User: I have a 66-residue minibinder against an AB hydrolase-1 domain-containing protein from Actinomycetota.

Target: MDQRNAGTSAAPITENDNWDVYKEDQISLLDHLEVENCHLIGMCIGGPFIANLLKTYPERFKSAVMLQPVGIDQNRQAFYDMFDDWAKEIINEQSGPTTETMKKFKHNMWDGDFLLTATEQEVSRIKTPLLILMGNDLYHPTVHVKKNC

Starting binder: QNLPRIQVEPVDQSLPEDELRRVVMRRARRYIRMVSKDGVPVALALAPEKDAGGKWHNRISVIPLN

Modelled complex:
């Protein structure tokens, strides 16, 4: 299943779309499938999604693995630039969202610190077993891993 | 279990992308089996993916762990 507003034919992006809306969609999927608890595996932006799920619904998840989670460490402009390039493709399509809607969506998704959805302090309080398979590049810095150890 | 709550390992970034994905999925399955011997058989997978048109989207999957 593609997450809404993350694919080629998803529902229209609104100014209120954010990580929390998508988190509730993920929980709703698990509820629909009658999955009371499971494990999490996430890559790249899957990291912030996992952090958000674990801090809000820790009872639903037994363990998690993050492959090269994205995070903010003096690199926010790189994420804004990547978003802006992607948004040009979406705005230019017939019936796409407005420039103002995309600007608000950009900030809803990319203004957070640390893992975007969870502060360093919030991650330190997560008790779920977690494996991080770290990279070290512009989008996947290692500083978040060091601080959480 | 004597493992730390958060365990960190580097990835071999020299691997081709397809091989890297296979290696990390194998490692992830092994970790999950080690820390959760209760037989919970599924994981929710969250990863970016290119569609047939070349556009990125986030894929959400429920995958078996057996």
């Amino acid at each position: 299943m593609d997450q809404r507003n993350a694919g080629t034919s998803a529902a229209p992006i609104t100014e209120n779309d954010n990580w929390d809306v998508y988190k509730e969609d993920q929980i709703s999927l698990l509820d629909h499938l009658e999955v009371e608890n499971c494990h999490l595996i996430g890559m790249c932006i899957g990291g912030p999604f996992i952090a958000n799920l674990l801090k809000t619904y820790p009872e639903r998840f037994k363990s998690a693995v993050m492959l090269q989670p994205v995070g903010i460490d003096q690199n926010r402009q790189a994420f804004y630039d990547m978003f802006d390039d992607w948004a040009k493709e979406i705005i230019n399509e017939q019936s796409g969202p407005t420039t103002e809607t995309m600007k608000k969506f950009k900030h809803n998704m990319w203004d957070g610190d640390f893992l975007l959805t969870a502060t360093e302090q919030e991650v330190s309080r997560i008790k779920t077993p977690l494996l991080i398979l770290m990279g070290n590049d512009l989008y996947h810095p290692t500083v978040h891993v060091k601080k959480n150890c | 279990q004597n493992l730390p709550r958060i365990q960190v390992e580097p990835v071999d970034q020299s691997l081709p992308e397809d091989e890297l994905r296979r290696v990390v999925m194998r490692r992830a399955r092994r970790y999950i089996r080690m820390v959760s011997k209760d037989g919970v058989p599924v994981a929710l997978a969250l990863a970016p993916e290119k569609d047939a048109g070349g556009k990125w989207h986030n894929r959400i999957s429920v995958i078996p762990l057996n």

How does it sit?

Reply: The binder's first strand pairs with the target's Leu130 to Met134, its second with His39 to Met43, and its third with the target's N-terminus. Its helix covers a largely hydrophobic patch including target Ile41, Val65, Leu131 and Leu133. All structures here, and all judgments of whether binding rises, falls or holds, are computed rather than measured.

User: Does Y31L+D38R strengthen the binder's hold?

Reply: No, predicted binding gets much weaker. Helix residue Tyr31 lies against target Pro129, Leu130 and Leu131 and hydrogen-bonds to the Leu130 backbone, whereas leucine reaches only Ser63. In the binder's loop, Arg38 forfeits aspartate's salt bridge to target Lys62. Either loss could matter.

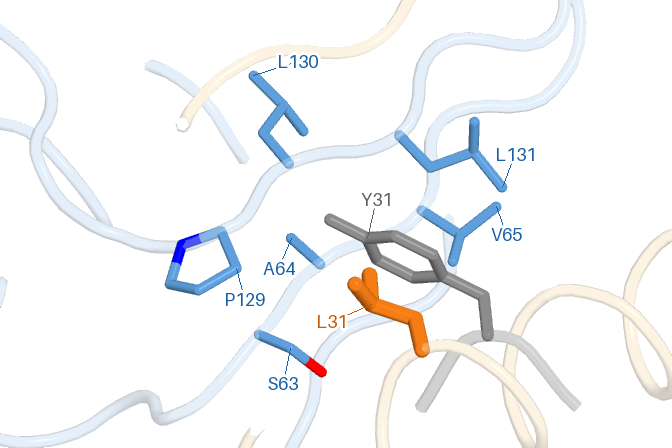
Y31L near target Ser63, Pro129 and Leu130, with the old side chain gray, the new one orange and target residues blue. Only one of the repeated predictions is pictured each time, with dashes for its possible hydrogen bonds; only those that persist from model to model count as bonds in the text.

User: Could V8W+A43F boost predicted affinity?

Reply: No, it is predicted to reduce binding sharply, and the candidate cannot be placed reliably. In the starting binder's strands, Val8 meets target Met134, Val145 and Cys149, and Ala43 meets His39 and Ile41. One or both aromatics may be too bulky.

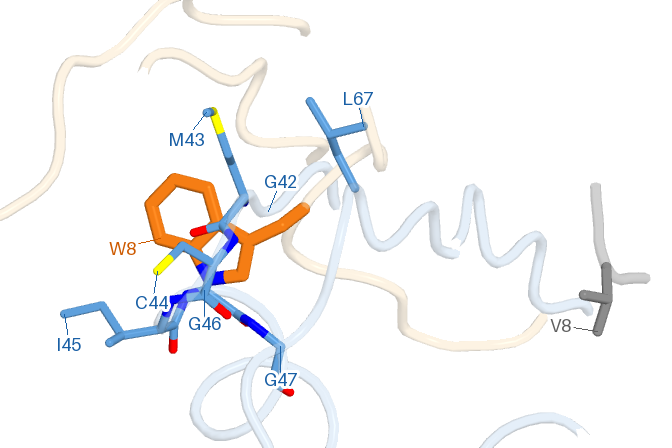
V8W, with the variant laid onto the earlier pose, near target Met43, Cys44 and Leu67.

User: Estimate whether I6M+M25R improves, impairs or maintains binding.

Reply: It is expected to impair it. Met6, in the first strand, keeps target Leu130 and Ile132 and adds Val123. On the helix, though, Met25 rests on target Ile41, while arginine finds no lasting partner. A charge probably suits that hydrophobic surface poorly.

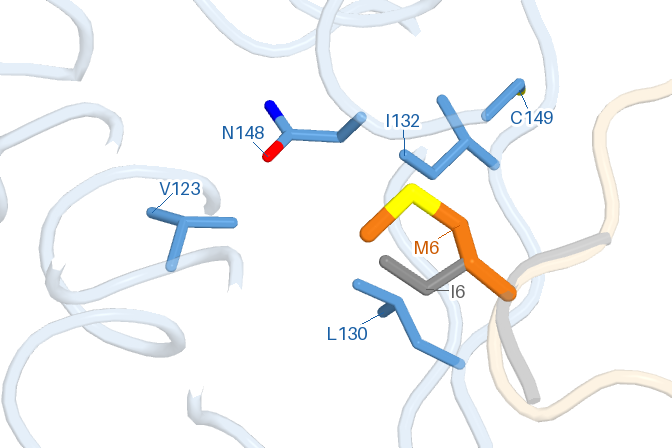
I6M near target Val123, Leu130 and Ile132.

User: Does A43V+K55R weaken or strengthen binding?

Reply: It is predicted to strengthen it, making this the best design so far. Val43 keeps alanine's partners, target His39 and Ile41, perhaps filling the space better. On the third strand, Arg55 retains the salt bridge to target Glu93 and leans on Ile90 instead of Thr8. Their separate contributions are unknown.

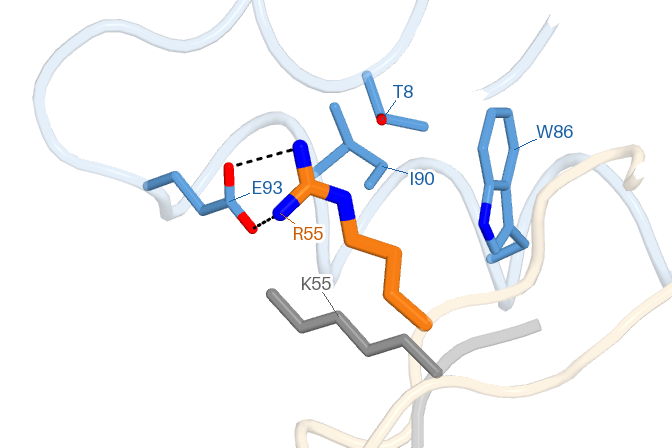
K55R near target Thr8, Ile90 and Glu93.

User: With those carried forward, would I32P+V42P be a gain or a loss?

Reply: A predicted loss. Replacing Ile32 gives up target Ile41 and Val65, leaving only His39. Pro42 keeps a backbone hydrogen bond to target His39 and trades Cys38 for Val35. Proline lacks an amide hydrogen, so it may also strain the binder's helix and strand.

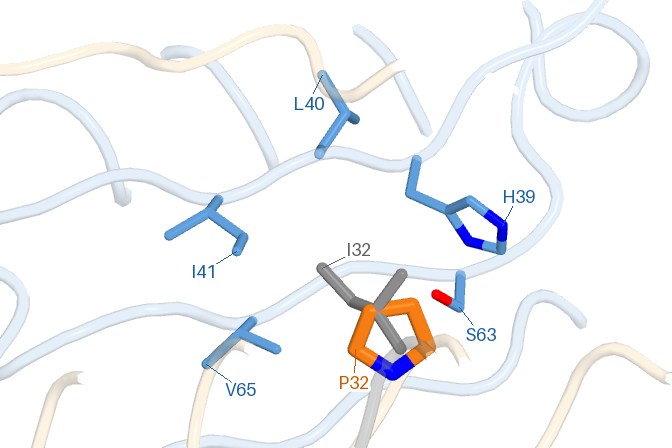
I32P near target His39, Ile41 and Val65.

User: Does I32L+V43A tighten the hold?

Reply: No, modelled binding gets weaker. Leu32 keeps isoleucine's partners and adds target Ser63 and Ala64, but Ala43 loses target Ile41. That may suggest valine matters at 43, though leucine could also fit less well despite its wider reach.

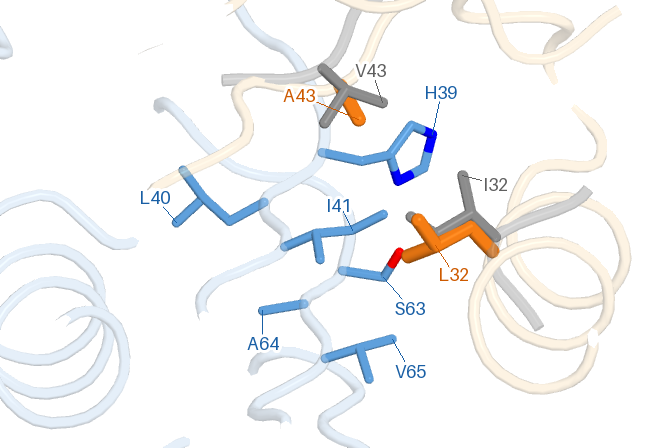
I32L and V43A near target His39, Ile41 and Val65.

User: Could A45F+L46F boost predicted affinity?

Reply: Yes, computed binding rises, and this becomes the best design so far. In the second strand, Phe45 settles onto target Ile41, which alanine only grazes. Leu46's side chain meets target Gln26, while Phe46 also reaches Gly42, Gly46, Phe49, Ile50 and Leu53, with backbone pairing intact. The ring appears to fill a hydrophobic pocket, although the gain belongs to the pair.

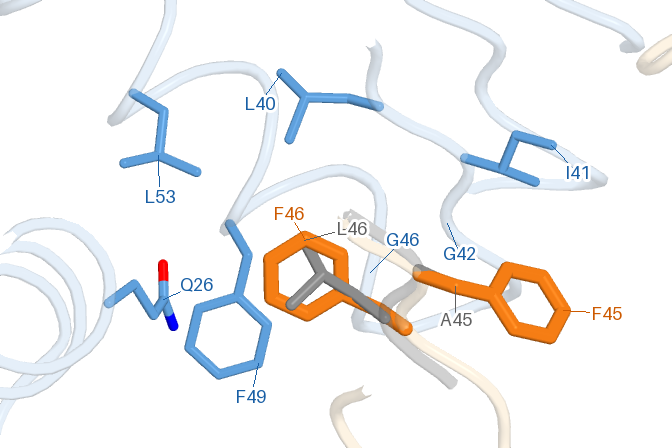
L46F and A45F near target Gln26, Ile41, Phe49 and Leu53.

User: Keeping both phenylalanines, estimate the effect of R21H+V62I.

Reply: It is expected to maintain binding. On the helix, His21 touches target Met43 as arginine does, and on the third strand, Ile62 touches target Leu29 and Leu33 as valine does. With nothing gained, the best design so far stands.

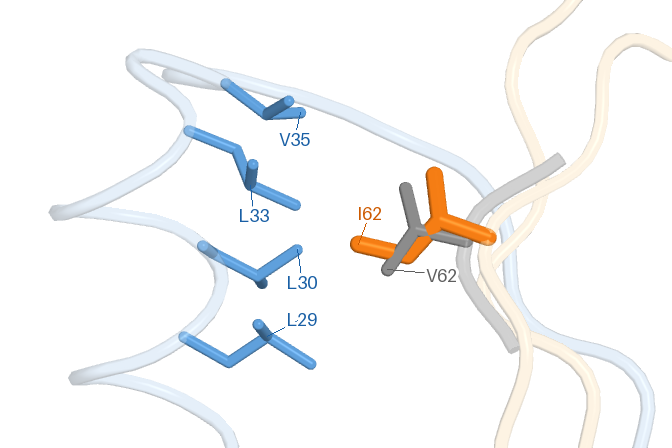
V62I near target Leu29 and Leu33.

User: Does V8I+L20S weaken or strengthen binding?

Reply: Neither, the prediction is steady. Ile8 preserves valine's contacts with target Ile132 and Met134. Helix residue Leu20 only brushes target Gln68, so serine presumably has little to lose. Neither mutation is kept.

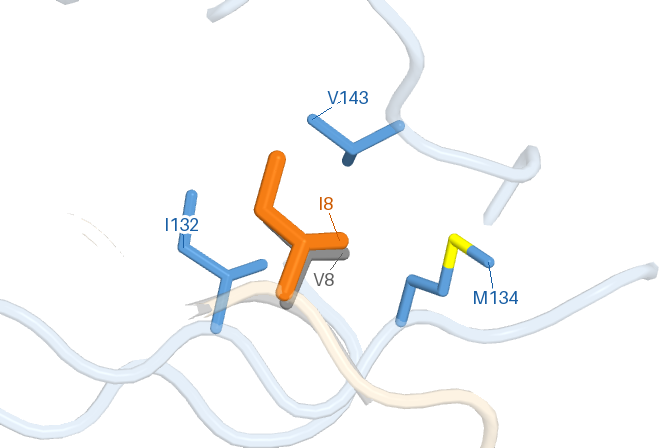
V8I near target Ile132 and Met134.

User: Would Y31F+R59I be a gain or a loss?

Reply: A large predicted loss. Phe31 keeps the ring contacts but cannot hydrogen-bond to the backbone of target Leu130. Binder position 59 hardly meets target Met1 and Asp2 either way. The missing hydroxyl is the likelier cause, consistent with Y31L, though neither mutation appears alone.

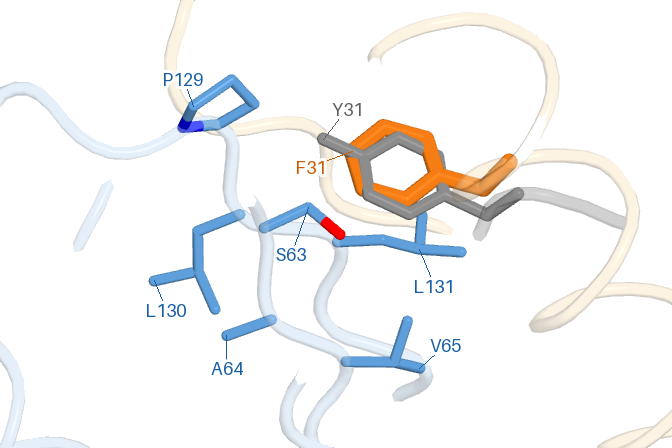
Y31F near target Val65, Pro129, Leu130 and Leu131.

User: Does N2Q+V24L strengthen the hold?

Reply: No, predicted binding stays roughly where it is, so neither is kept. Binder position 2 has no stable partner before or after. On the helix, Leu24 keeps target Leu67 and Leu133 and adds Gln68, to no evident benefit.

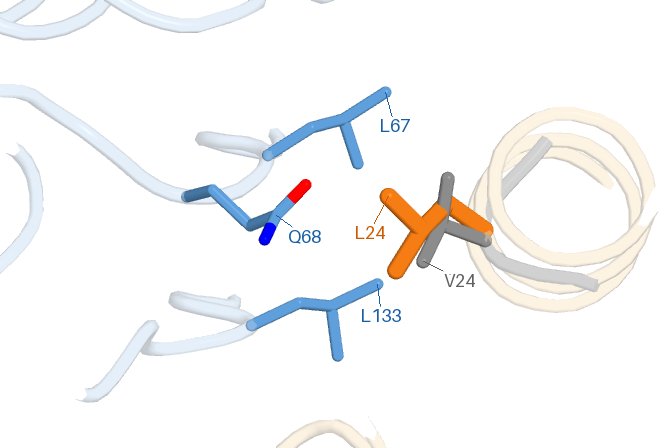
V24L near target Leu67, Gln68 and Leu133.

User: Could R5L+I32Y boost predicted affinity?

Reply: No, it is predicted to reduce binding greatly. Loop residue Leu5 preserves arginine's contact with target Lys127 and backbone bond to Leu130. Tyr32 gains a hydrogen bond to the backbone of target Leu40 but loses Ile41. The ring may fit poorly there, though removing the charge at 5 could contribute.

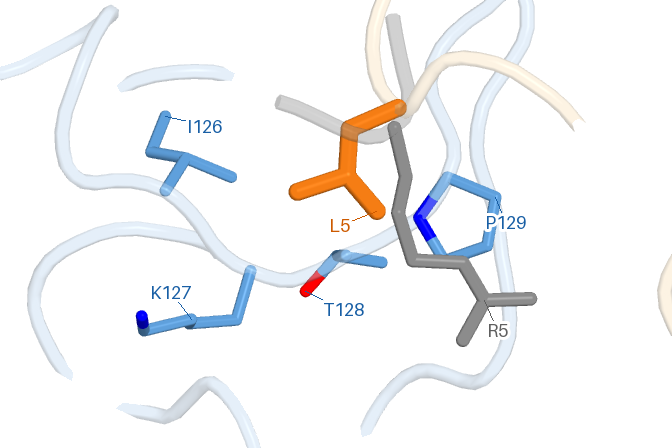
R5L near target Ile126, Lys127 and Pro129.

User: Estimate how R27I+W56Y affects binding.

Reply: It is expected to impair it. Helix residue Arg27 spans target Leu131 and Leu133, while the shorter isoleucine reaches only Leu133. Tyr56 merely skims target Asn5 and Trp86, where tryptophan has no consistent contact. Arginine's long carbon chain may be useful packing material.

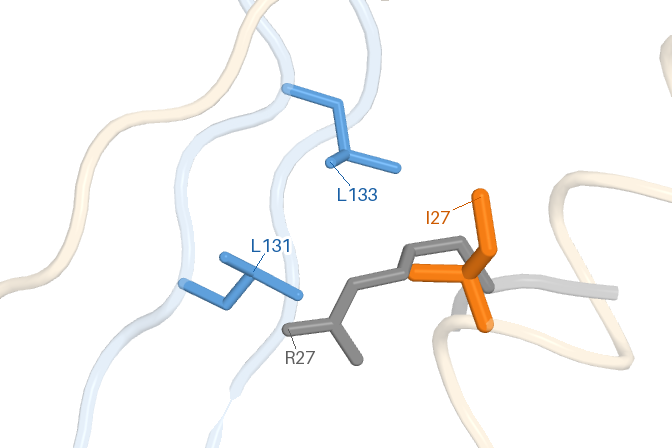
R27I near target Leu131 and Leu133.

User: Does V24A+P48V weaken or strengthen binding?

Reply: Neither, computed binding is steady, and the pair is not kept. Ala24 loses target Leu133 but retains Leu67, and second-strand Val48 meets target Met43 as proline does. Taken with V24L, position 24 seems tolerant of size.

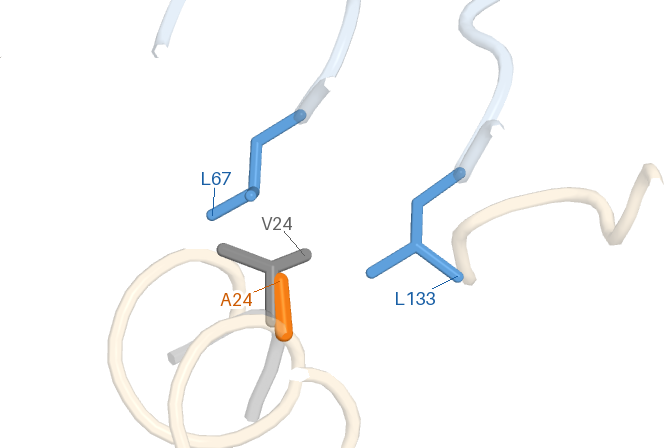
V24A near target Leu67 and Leu133.

User: Would V42P+V43A be a gain or a loss?

Reply: A large predicted loss. Pro42 drops target Cys38 and Ala43 drops target Leu40, although the backbone bond to His39 survives. These small contact changes hardly explain so steep a fall, but both mutations also appear in earlier candidates predicted to be weaker.

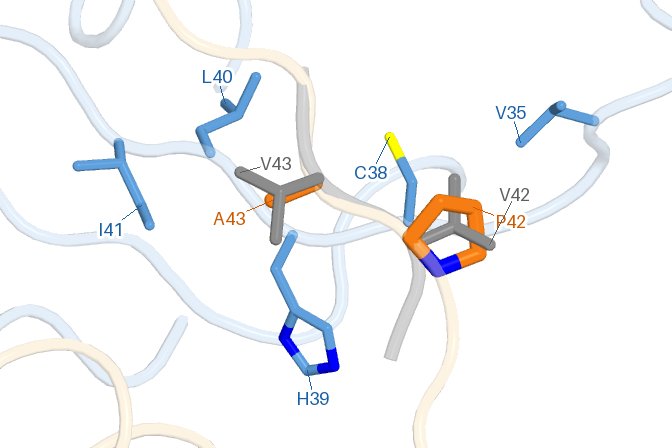
V43A and V42P near target Cys38, His39, Leu40 and Ile41.

User: Does Q13T+L44Y strengthen the hold?

Reply: No, predicted binding gets weaker. Loop residue Gln13 hydrogen-bonds to target Asp137 and the Asn136 backbone, whereas threonine just grazes Gln68. Leu44 nestles against target Leu30 and Leu40 and pairs with the His39 and Ile41 backbone, but tyrosine only touches Ile41. Binder Phe46 loses part of its pocket too, suggesting a displaced strand.

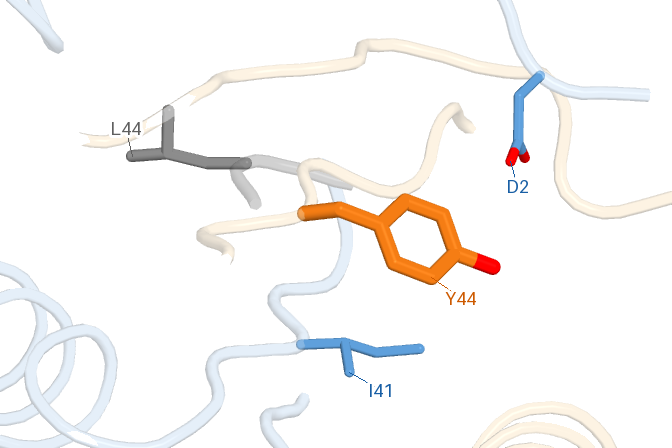
L44Y near target Asp2 and Ile41, with the old binder laid onto the new pose.

User: Which design comes out best, and what does this target want?

Reply: The best carries A43V+K55R+A45F+L46F, with a confidently modelled interface and far better predicted binding than the start.

Final binder: QNLPRIQVEPVDQSLPEDELRRVVMRRARRYIRMVSKDGVPVVLFFAPEKDAGGRWHNRISVIPLN

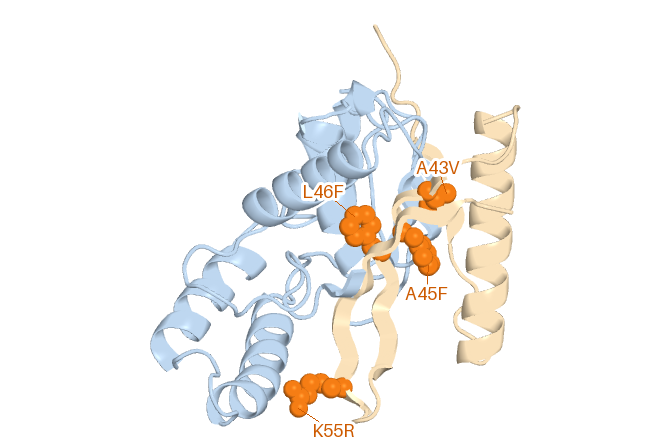
The final complex, with the target pale blue, the binder pale orange and side chains that differ from the start as orange spheres.

The predictions favor intact backbone pairing along both target strands, backed by well-fitted hydrophobic side chains. On the binder's second strand, that means valine at 42 and 43, leucine at 44, and phenylalanine at 45 and 46, the latter reaching toward target Phe49 and Leu53. On the helix, they favor Met25 and Ile32 over target Ile41, the long Arg27, and Tyr31 with its hydroxyl bonded to target Leu130. Gln13 and Arg55 supply polar links to target Asp137 and Glu93.

Modest swaps at binder positions 8, 21, 24, 48 and 62 appear neutral. Since all mutations come in pairs, individual blame is inferred, but the predictions argue against proline at 32 or 42, a charge at 25, losing the hydroxyl at 31, and aromatics at 8, 32, 43 or 44.